# Fitting a helical minibinder to bacterial adenylate kinase

The site on this bacterial adenylate kinase poses a problem of mixed chemistry. Its helices present aliphatic side chains and aromatic rings, interspersed with acidic and basic groups. A partner has to cover the nonpolar surface while finding acceptable company for any charges and hydroxyl groups it brings out of water.

All structures and binding outcomes described here come from computation, not from measurement.

Target sequence: MYNKTLVILLSGKAGMGKTLAAKILKDCFISKNLNVINSSFATGAKEIAYKYIGWDGIKDEKGRKLLQILGTDVGRKYNPDCWVEYLLRTLENTSNFPYDVVIIDDWRFPNEFEYFKDEPLYNVVKVKILSREIKTYLNHDCGNHISENSLPEDKSYYNYTVFNDFIESNFLEKLAGLCDKLDSLQSKF

Starting binder, 94 residues: MAKKNLSPKEREKLKKELSKELKESFKDALKNLRKSLKEGDLTARQAIGIAKAMKDLGKARYKDALGEEPDSSLDEMYEEFKEEIEEAEKKKKQ

Predicted starting complex, target first:
């Protein structure tokens, strides 16, 4: 349907609804008869942890440390784009390839956008998910870490910002509107 | 990641530059793995598994860019690393 693959990069702090946003957007694009996949840049590190290392999949302290070493200390240092490349190779080998829309819910680093920016096969969109917080003590373990990603705080860096007020119907309406807008911009006669 | 239409000169230059970059980057990855192993952050099995994965990713990157398999340099670097780690583990058992 689309002439180029639309890549939607979702950013935001843990607990702000990125995975839910990805699901809502997917459902909205599917309703337009588009071929859509949700994915994550973390898939490669996890698959390697399973296949090459025999990781049990438990994200305890040791598991999180292993994924940090593999993903960042070794992987991104070896090749900053390795997890983007891994994801794209993985998608090319799926039975439903090619996709009209790829939605990635764990965008954390500028190079993950820069990889697509000048590529003729892709249109890439930077989306930030914001919310009011927060139950500060309930999110103490995972929610307040300001170093969760390396992306700019300035809203002008992003093409779109979507506010999640934790009222599902409002969030759904905002994301459906975003889907309609992106489809309009992406569609060609 | 689309393949480029490269002249024979451009292709040969890319081969040399990418091969050098991959070897240097893999050497740095192996150095980081040795550090993590020494600090107790990885087991020997984990370090060897990660090294194998990085070797395979480097070869995939070469193939994506050039459409052909790279030479055996990354494989040789991996095997040397593996032997080094396995020998160190043998000494720890005794």
């Amino acid at each position: 349907m689309y002439n180029k693959t639309l890549v939607i990069l979702l950013s935001g702090k843990a607990g702000m609804g990125k995975t839910l946003a990805a699901k809502i957007l997917k459902d909205c694009f599917i309703s337009k008869n588009l071929n859509v996949i949700n994915s994550s840049f973390a898939t490669g590190a996890k698959e390697i942890a399973y296949k090459y290392i025999g990781w049990d999949g438990i994200k305890d302290e040791k598991g999180r440390k292993l994924l940090q070493i593999l993903g960042t200390d070794v992987g991104r240092k070896y090749n900053p784009d390795c997890w983007v490349e891994y994801l794209l190779r993985t998608l090319e080998n799926t039975s439903n390839f090619p996709y009209d829309v790829v939605i990635i819910d764990d965008w954390r680093f500028p190079n993950e956008f820069e990889y697509f920016k000048d590529e003729p096969l892709y249109n890439v969109v930077k989306v930030k998910i914001l919310s009011r917080e927060i139950k500060t003590y309930l999110n103490h373990d995972c929610g307040n870490h300001i170093s969760e990603n390396s992306l700019p705080e300035d809203k002008s860096y992003y093409n779109y910002t979507v506010f999640n007020d934790f009222i599902e119907s409002n969030f759904l309406e905002k994301l459906a509107g975003l889907c309609d807008k992106l489809d309009s911009l992406q569609s060609k006669f | 990641m689309a393949k480029k239409n490269l002249s024979p000169k451009e292709r040969e230059k890319l081969k040399k530059e990418l091969s050098k970059e991959l070897k240097e980057s893999f050497k740095d990855a192996l150095k980081n793995l040795r550090k993590s192993l020494k600090e107790g952050d990885l087991t020997a099995r984990q370090a060897i598994g990660i090294a194998k994965a990085m070797k395979d990713l480097g070869k995939a990157r070469y193939k994506d860019a050039l459409g052909e398999e790279p030479d055996s340099s990354l494989d040789e670097m991996y095997e040397e690393f593996k032997e080094e780690i396995e020998e160190a583990e043998k000494k720890k058992k005794q």

The starting model uses two helices and the loop between them. The binder's helix 1 runs past the target's D73, V74 and Y78. Its helix 2 lies across the target's I48, Y52, I53, L70, W83 and Y86 and reaches R89. Each candidate is made from the running best, initially this starting design, and compared with it. Substitutions always refer to the binder.

## 1. A53V and L57D

Both positions lie in helix 2. The binder's A53 rests against the target's I48 and Y52, and its L57 against the target's W83 and Y86. In the prediction, A53V with L57D appears to compromise binding, and the pair is dropped.

The pose shifts. V53 meets the target's I48 and I53, while D57 finds no lasting partner. The binder's D28 gains a salt bridge to the target's K77, but some packing on the target's Y52, L70 and Y78 is lost. Placing a carboxylate where leucine covered aromatic rings is a plausible cost, although the branched valine may contribute too.

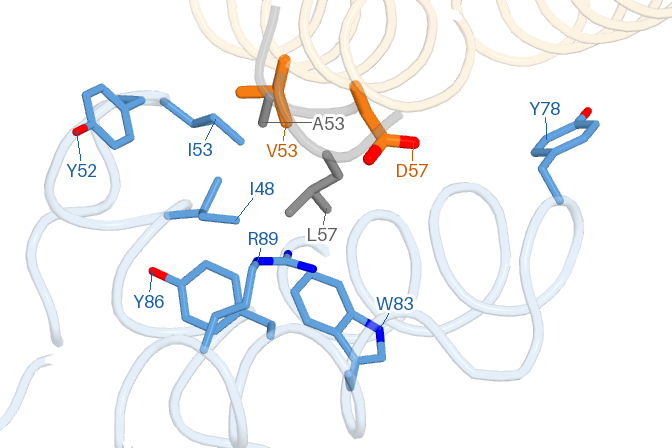
A53V and L57D near the target's I48, Y52, I53, W83 and Y86, with old side chains in gray, new ones in orange and target residues in blue. These views use one predicted model apiece and draw its polar contacts as dashes; a bond that most other predictions lack is treated as absent in the text.

## 2. A53W

Here the binder's A53 alone changes, trading the methyl group that touches the target's I48 and Y52 for an indole. Incorporating A53W is predicted to reduce affinity, so alanine stays.

The indole reaches the target's I48, L70, G75 and W83, but the binder moves. Its M54 loses a backbone hydrogen bond to the target's Y78, and its K52 and D56 let go of the target's Y52. The likely reading is that the ring finds room only by disturbing its neighbors.

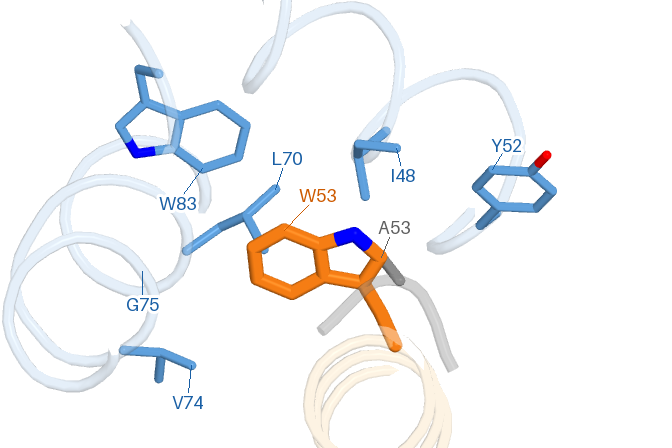
A53W with the target's I48, Y52, L70, V74, G75 and W83.

## 3. L22W

The binder's L22, in helix 1, only grazes the target's Y78. With L22W in place, the binder is predicted to underperform the running best, and leucine is kept.

Tryptophan comes no closer to real packing on that ring. Elsewhere, the binder's M1 picks up the target's L88, and the backbone of its G58 loses a hydrogen bond to the target's Y78. The added bulk seems to unsettle the region without covering useful surface.

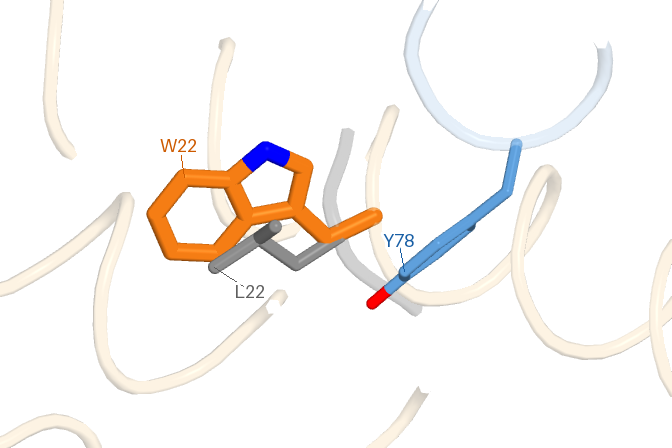
L22W beside the target's Y78.

## 4. D64E

The binder's D64, in helix 2, forms a salt bridge with the target's R89. Glutamate keeps the charge and adds a methylene group. By the calculation, D64E appears to compromise binding severely, and it is rejected.

The variant cannot be placed on the target with confidence, so there are no new contacts to interpret. Charge alone is evidently insufficient in the model. The shorter reach of aspartate may matter, but that is an inference.

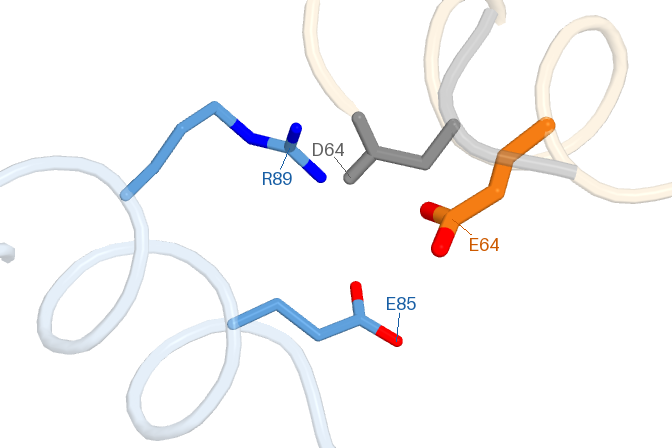
D64E with the target's E85 and R89.

## 5. D64L

Leucine is branched like aspartate but offers only hydrocarbon where the binder's D64 pairs with the target's R89. Incorporating D64L is expected to reduce affinity sharply, and the starting design remains the running best.

Again, no reliable bound arrangement emerges. Leucine cannot form the salt bridge, and glutamate presumably presents its charge in a different place. Together, the results suggest a need for a carboxylate on a short side chain.

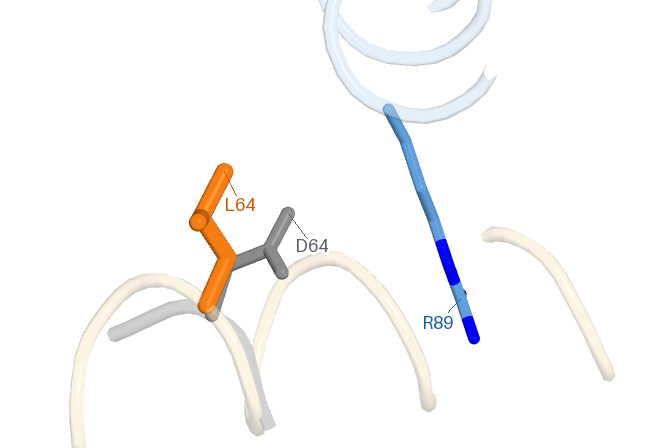
D64L next to the target's R89.

## 6. M54I and D56I

In helix 2, the binder's M54 lies against the target's V74 and Y78, with its backbone hydrogen-bonded to Y78. The binder's D56 hydrogen-bonds to the target's Y52. With M54I and D56I in place, the binder is predicted to fall far short of the running best, and neither is retained.

The model leaves the pose uncertain. Isoleucine lacks both the flexible reach of methionine and the polar tip of aspartate, and its branching near the backbone suits a helix less well than methionine does. Either substitution, or both, could be responsible.

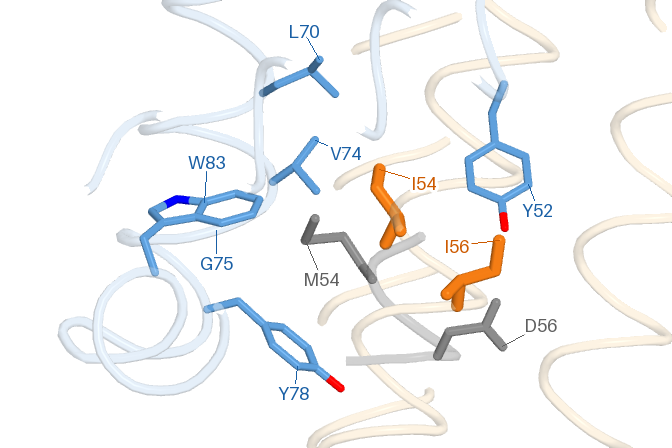
M54I and D56I among the target's Y52, L70, V74, G75, Y78 and W83.

## 7. S25F and D64W

The binder's S25, in helix 1, touches the target's Y78 and hydrogen-bonds to its backbone. The binder's D64 is the partner of the target's R89. In the model, S25F with D64W appears to compromise binding heavily, so both are discarded.

No trustworthy complex results. Tryptophan removes the short carboxylate, which fits the other results at position 64. Phenylalanine also removes a hydrogen-bonding hydroxyl, but its share of the effect cannot be separated.

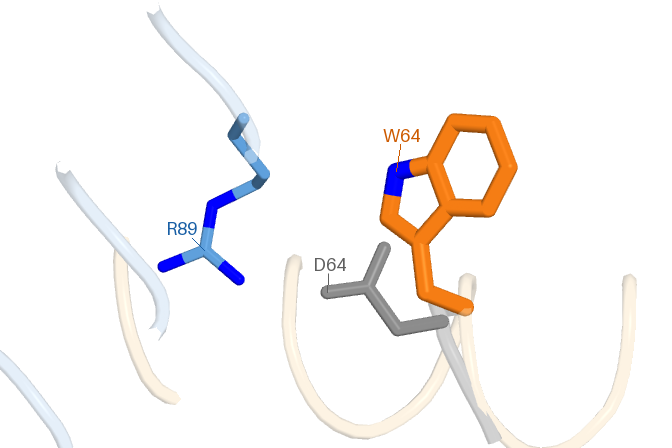
D64W near the target's R89, with the variant laid onto the earlier design's pose.

## 8. N32L and S36Y

These positions sit one turn apart in helix 1. The binder's N32 hydrogen-bonds to the backbone of the target's D73, and its S36 just brushes the target's I69. Incorporating N32L and S36Y is predicted to boost affinity, and this candidate becomes the running best.

L32 settles on the target's V74. Y36 covers the target's I69 and D73 and hydrogen-bonds to D73. The binder's Q46 and M54 also gain packing on the target's L66 and G75, respectively, while its K52, A53 and D56 loosen from the target's Y52. Tyrosine seems well matched to this spot, offering a ring to the aliphatic surface and a hydroxyl to the acidic residue. The credit nevertheless belongs to the pair.

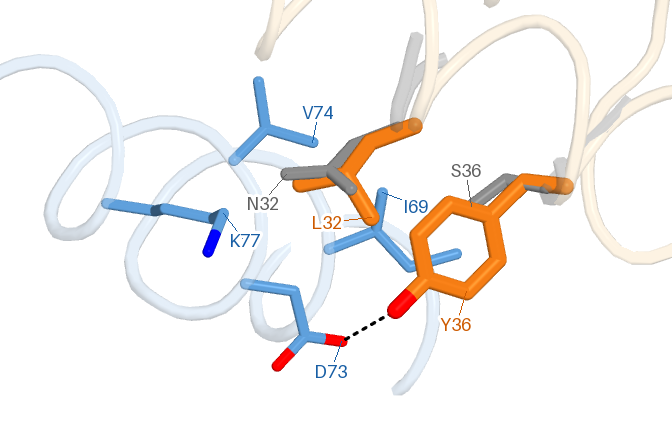
N32L and S36Y with the target's I69, D73, V74 and K77.

## 9. Y36W and K55L

The binder's Y36 now lies on the target's I69 and D73, with a hydrogen bond to the latter. Its K55, in helix 2, has no persistent target contact. With Y36W and K55L in place, the binder is computed to underperform the running best by a wide margin, and the pair is set aside.

W36 covers the target's I69, D73 and V74 but lacks the hydrogen bond, and L55 remains unengaged. The contacts with the target's Y52 return, while the binder's L32, Q46 and M54 lose their packing on the target's V74, L66 and G75, respectively. The larger ring may displace L32 while giving up a polar match, though an effect of K55L cannot be excluded.

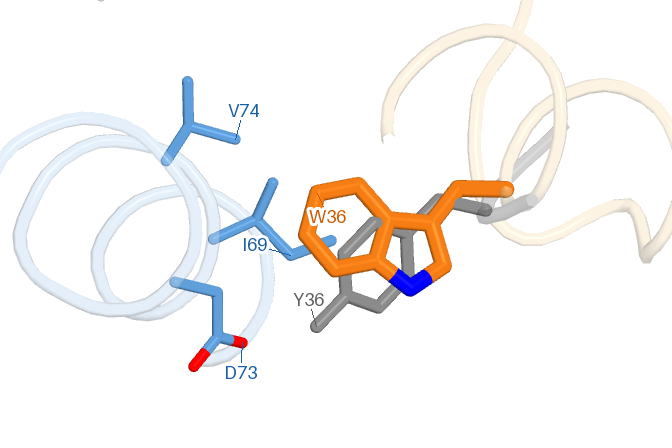
Y36W with the target's I69, D73 and V74.

## 10. Y36E and E39K

Both substitutions fall in helix 1. The binder's Y36 engages the target's I69 and D73, whereas its E39 makes no regular contact. According to the prediction, Y36E with E39K appears to compromise binding, and the running best is unchanged.

E36 still touches the target's I69 but brings negative charge close to the target's D73. K39 likewise puts positive charge near the target's K65, and the binder's Q46 slips off the target's L66. Repulsion at either position, along with the loss of the tyrosine, could account for the decline.

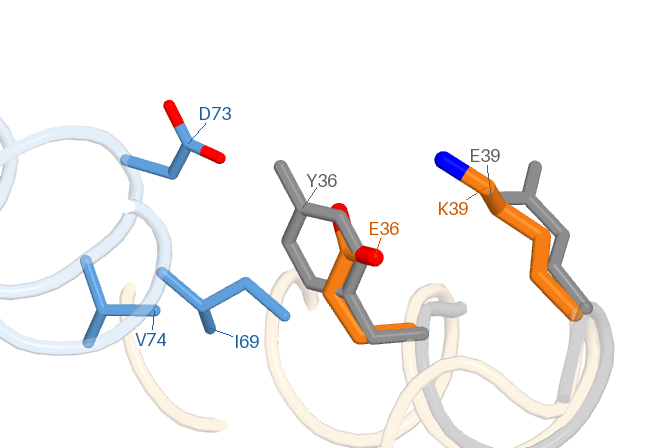
Y36E and E39K, with the target's I69, D73 and V74 drawn.

## 11. M1A

The binder's M1, in the N-terminal loop, makes a backbone hydrogen bond with the target's Y115. Incorporating M1A is predicted to leave affinity about the same, and it is not carried forward.

A1 has no lasting hold on the target, while the binder's K52 and D56 regain contact with the target's Y52. Chain ends are often mobile, so the terminal contact probably contributes little, although the regained contacts could mask a loss.

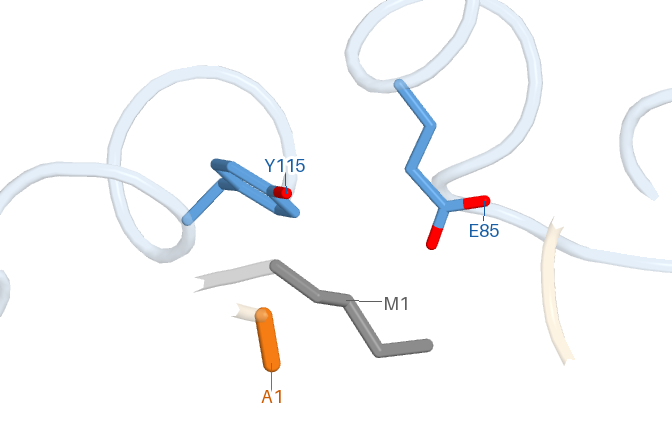
M1A with the target's E85 and Y115.

## 12. G58P

The binder's G58 lies within helix 2 and, in the running best, makes only glancing contact with the target's Y78. With G58P in place, the binder is predicted to trail the running best badly, so glycine stays.

Proline does pack against the target's Y78, and the binder's A53 regains the target's Y52. However, the binder's F26 leaves Y78 and its R61 leaves the target's N79. Proline has no amide hydrogen to donate within a helix, so backbone strain or crowding probably outweighs the new contact.

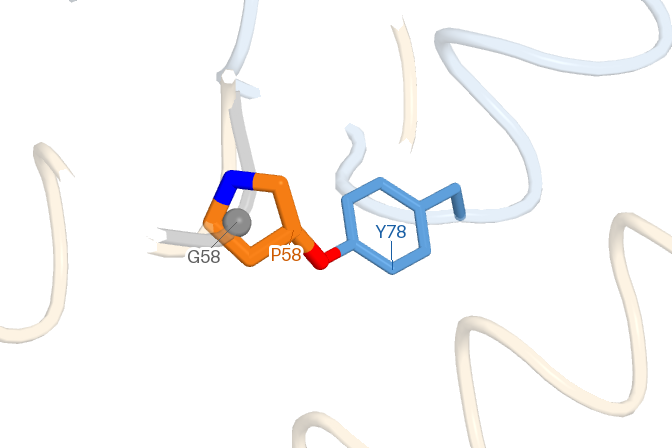
G58P beside the target's Y78.

## 13. K52E

The binder's K52, in helix 2, only skims the target's Y52. Glutamate reverses its charge. In the calculation, K52E appears to boost binding, and it joins N32L and S36Y in the running best.

E52 packs against the target's Y52, as does the binder's A53, and its D56 again hydrogen-bonds to that tyrosine. The binder's R45 recovers a hydrogen bond to the backbone of the target's I53, while its M54 leaves the target's G75. Glutamate may help this stretch of helix sit closer. The contacts are only a partial explanation, since Y52 was also re-engaged in candidates 9 and 11 without a predicted gain.

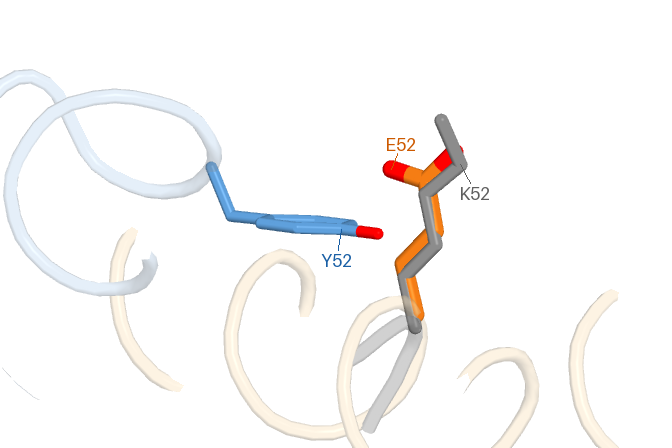
K52E with the target's Y52.

## 14. K55M

The binder's K55, in helix 2, now sits at the very edge of the target's Y78. Incorporating K55M is expected to make little difference to affinity, and lysine is retained.

Methionine makes the same marginal contact, and the rest of the interface is unchanged. This position seems too peripheral for an exchange between long, flexible side chains to matter.

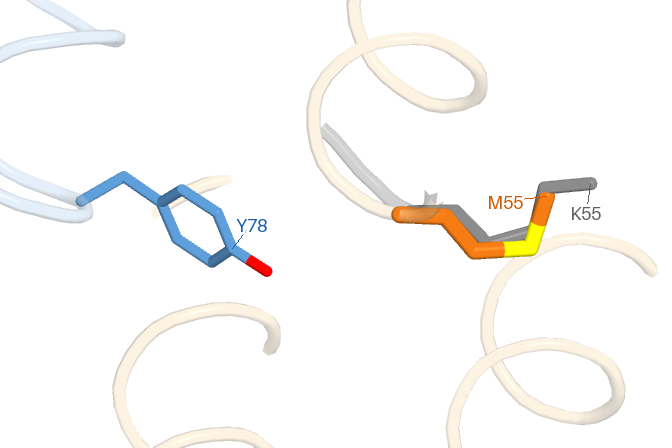
K55M beside the target's Y78.

## 15. Y36E and A53P

In helix 1, the binder's Y36 spans the target's I69, D73 and V74 and hydrogen-bonds to D73. In helix 2, its A53 rests on the target's I48 and Y52. With Y36E and A53P in place, the binder is predicted to underperform the running best greatly, and neither is adopted.

E36 keeps the contact with I69 but again sets its charge near D73, while P53 retains the partners of alanine. The binder's L32 and M54 gain the target's D73 and W83, respectively, but its Q46 loses the target's L66 and its D56 loses the hydrogen bond to Y52. Charge repulsion and a proline within the helix probably both contribute.

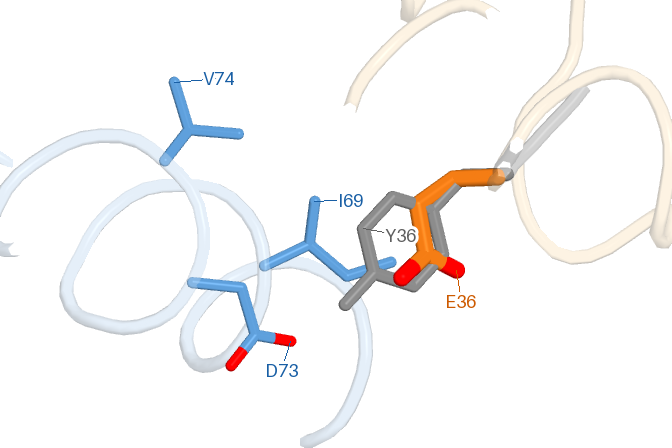
Y36E with the target's I69, D73 and V74.

## The resulting design

The best design overall is candidate 13, carrying N32L, S36Y and K52E. Its interface is modelled with confidence, and it is predicted to bind far better than the starting design.

Final sequence: MAKKNLSPKEREKLKKELSKELKESFKDALKLLRKYLKEGDLTARQAIGIAEAMKDLGKARYKDALGEEPDSSLDEMYEEFKEEIEEAEKKKKQ

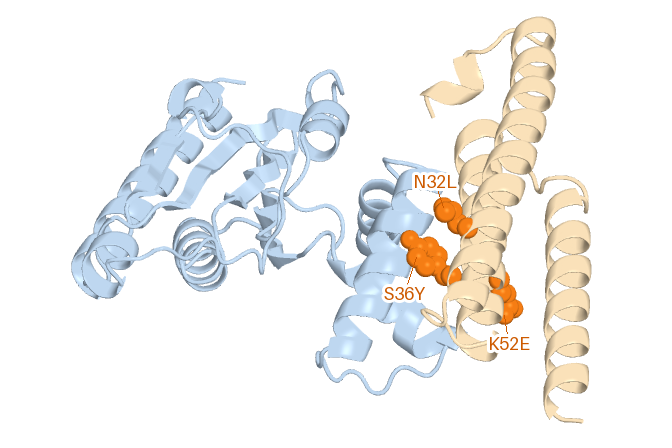
The whole final complex, with the target in pale blue, the binder in pale orange and the side chains that differ from the start as orange spheres.

## What this target asks of a binder

Along the binder's helix 1, the predictions favor leucine at position 32, against the target's V74 and K77, together with tyrosine at position 36, which covers the target's I69 and hydrogen-bonds to D73. The binder's S25 and F26 flank the target's Y78, and its loop residues D41 and L42 meet the target's K65 and I69.

Along helix 2, they favor a nonpolar center with polar groups around it. The binder's I50 covers the target's I53 and L70, its M54 covers V74 and Y78, and its L57 covers I48, W83 and Y86. A small alanine suits position 53. Glutamate at 52 and aspartate at 56 engage the target's Y52, and position 64 calls specifically for aspartate opposite the target's R89. Several of these preferences rest on paired substitutions, and the role of I50 on the modelled structure alone. Positions 1 and 55 tolerate alanine and methionine, respectively.

The predictions disfavor tryptophan at positions 22 and 53, proline within helix 2, and every tested replacement for D64. They also argue, less directly, against a charge at position 57 and against like charges near the target's D73 or K65. Extra contact seems to help only when the surrounding packing and polar pairings can accommodate it.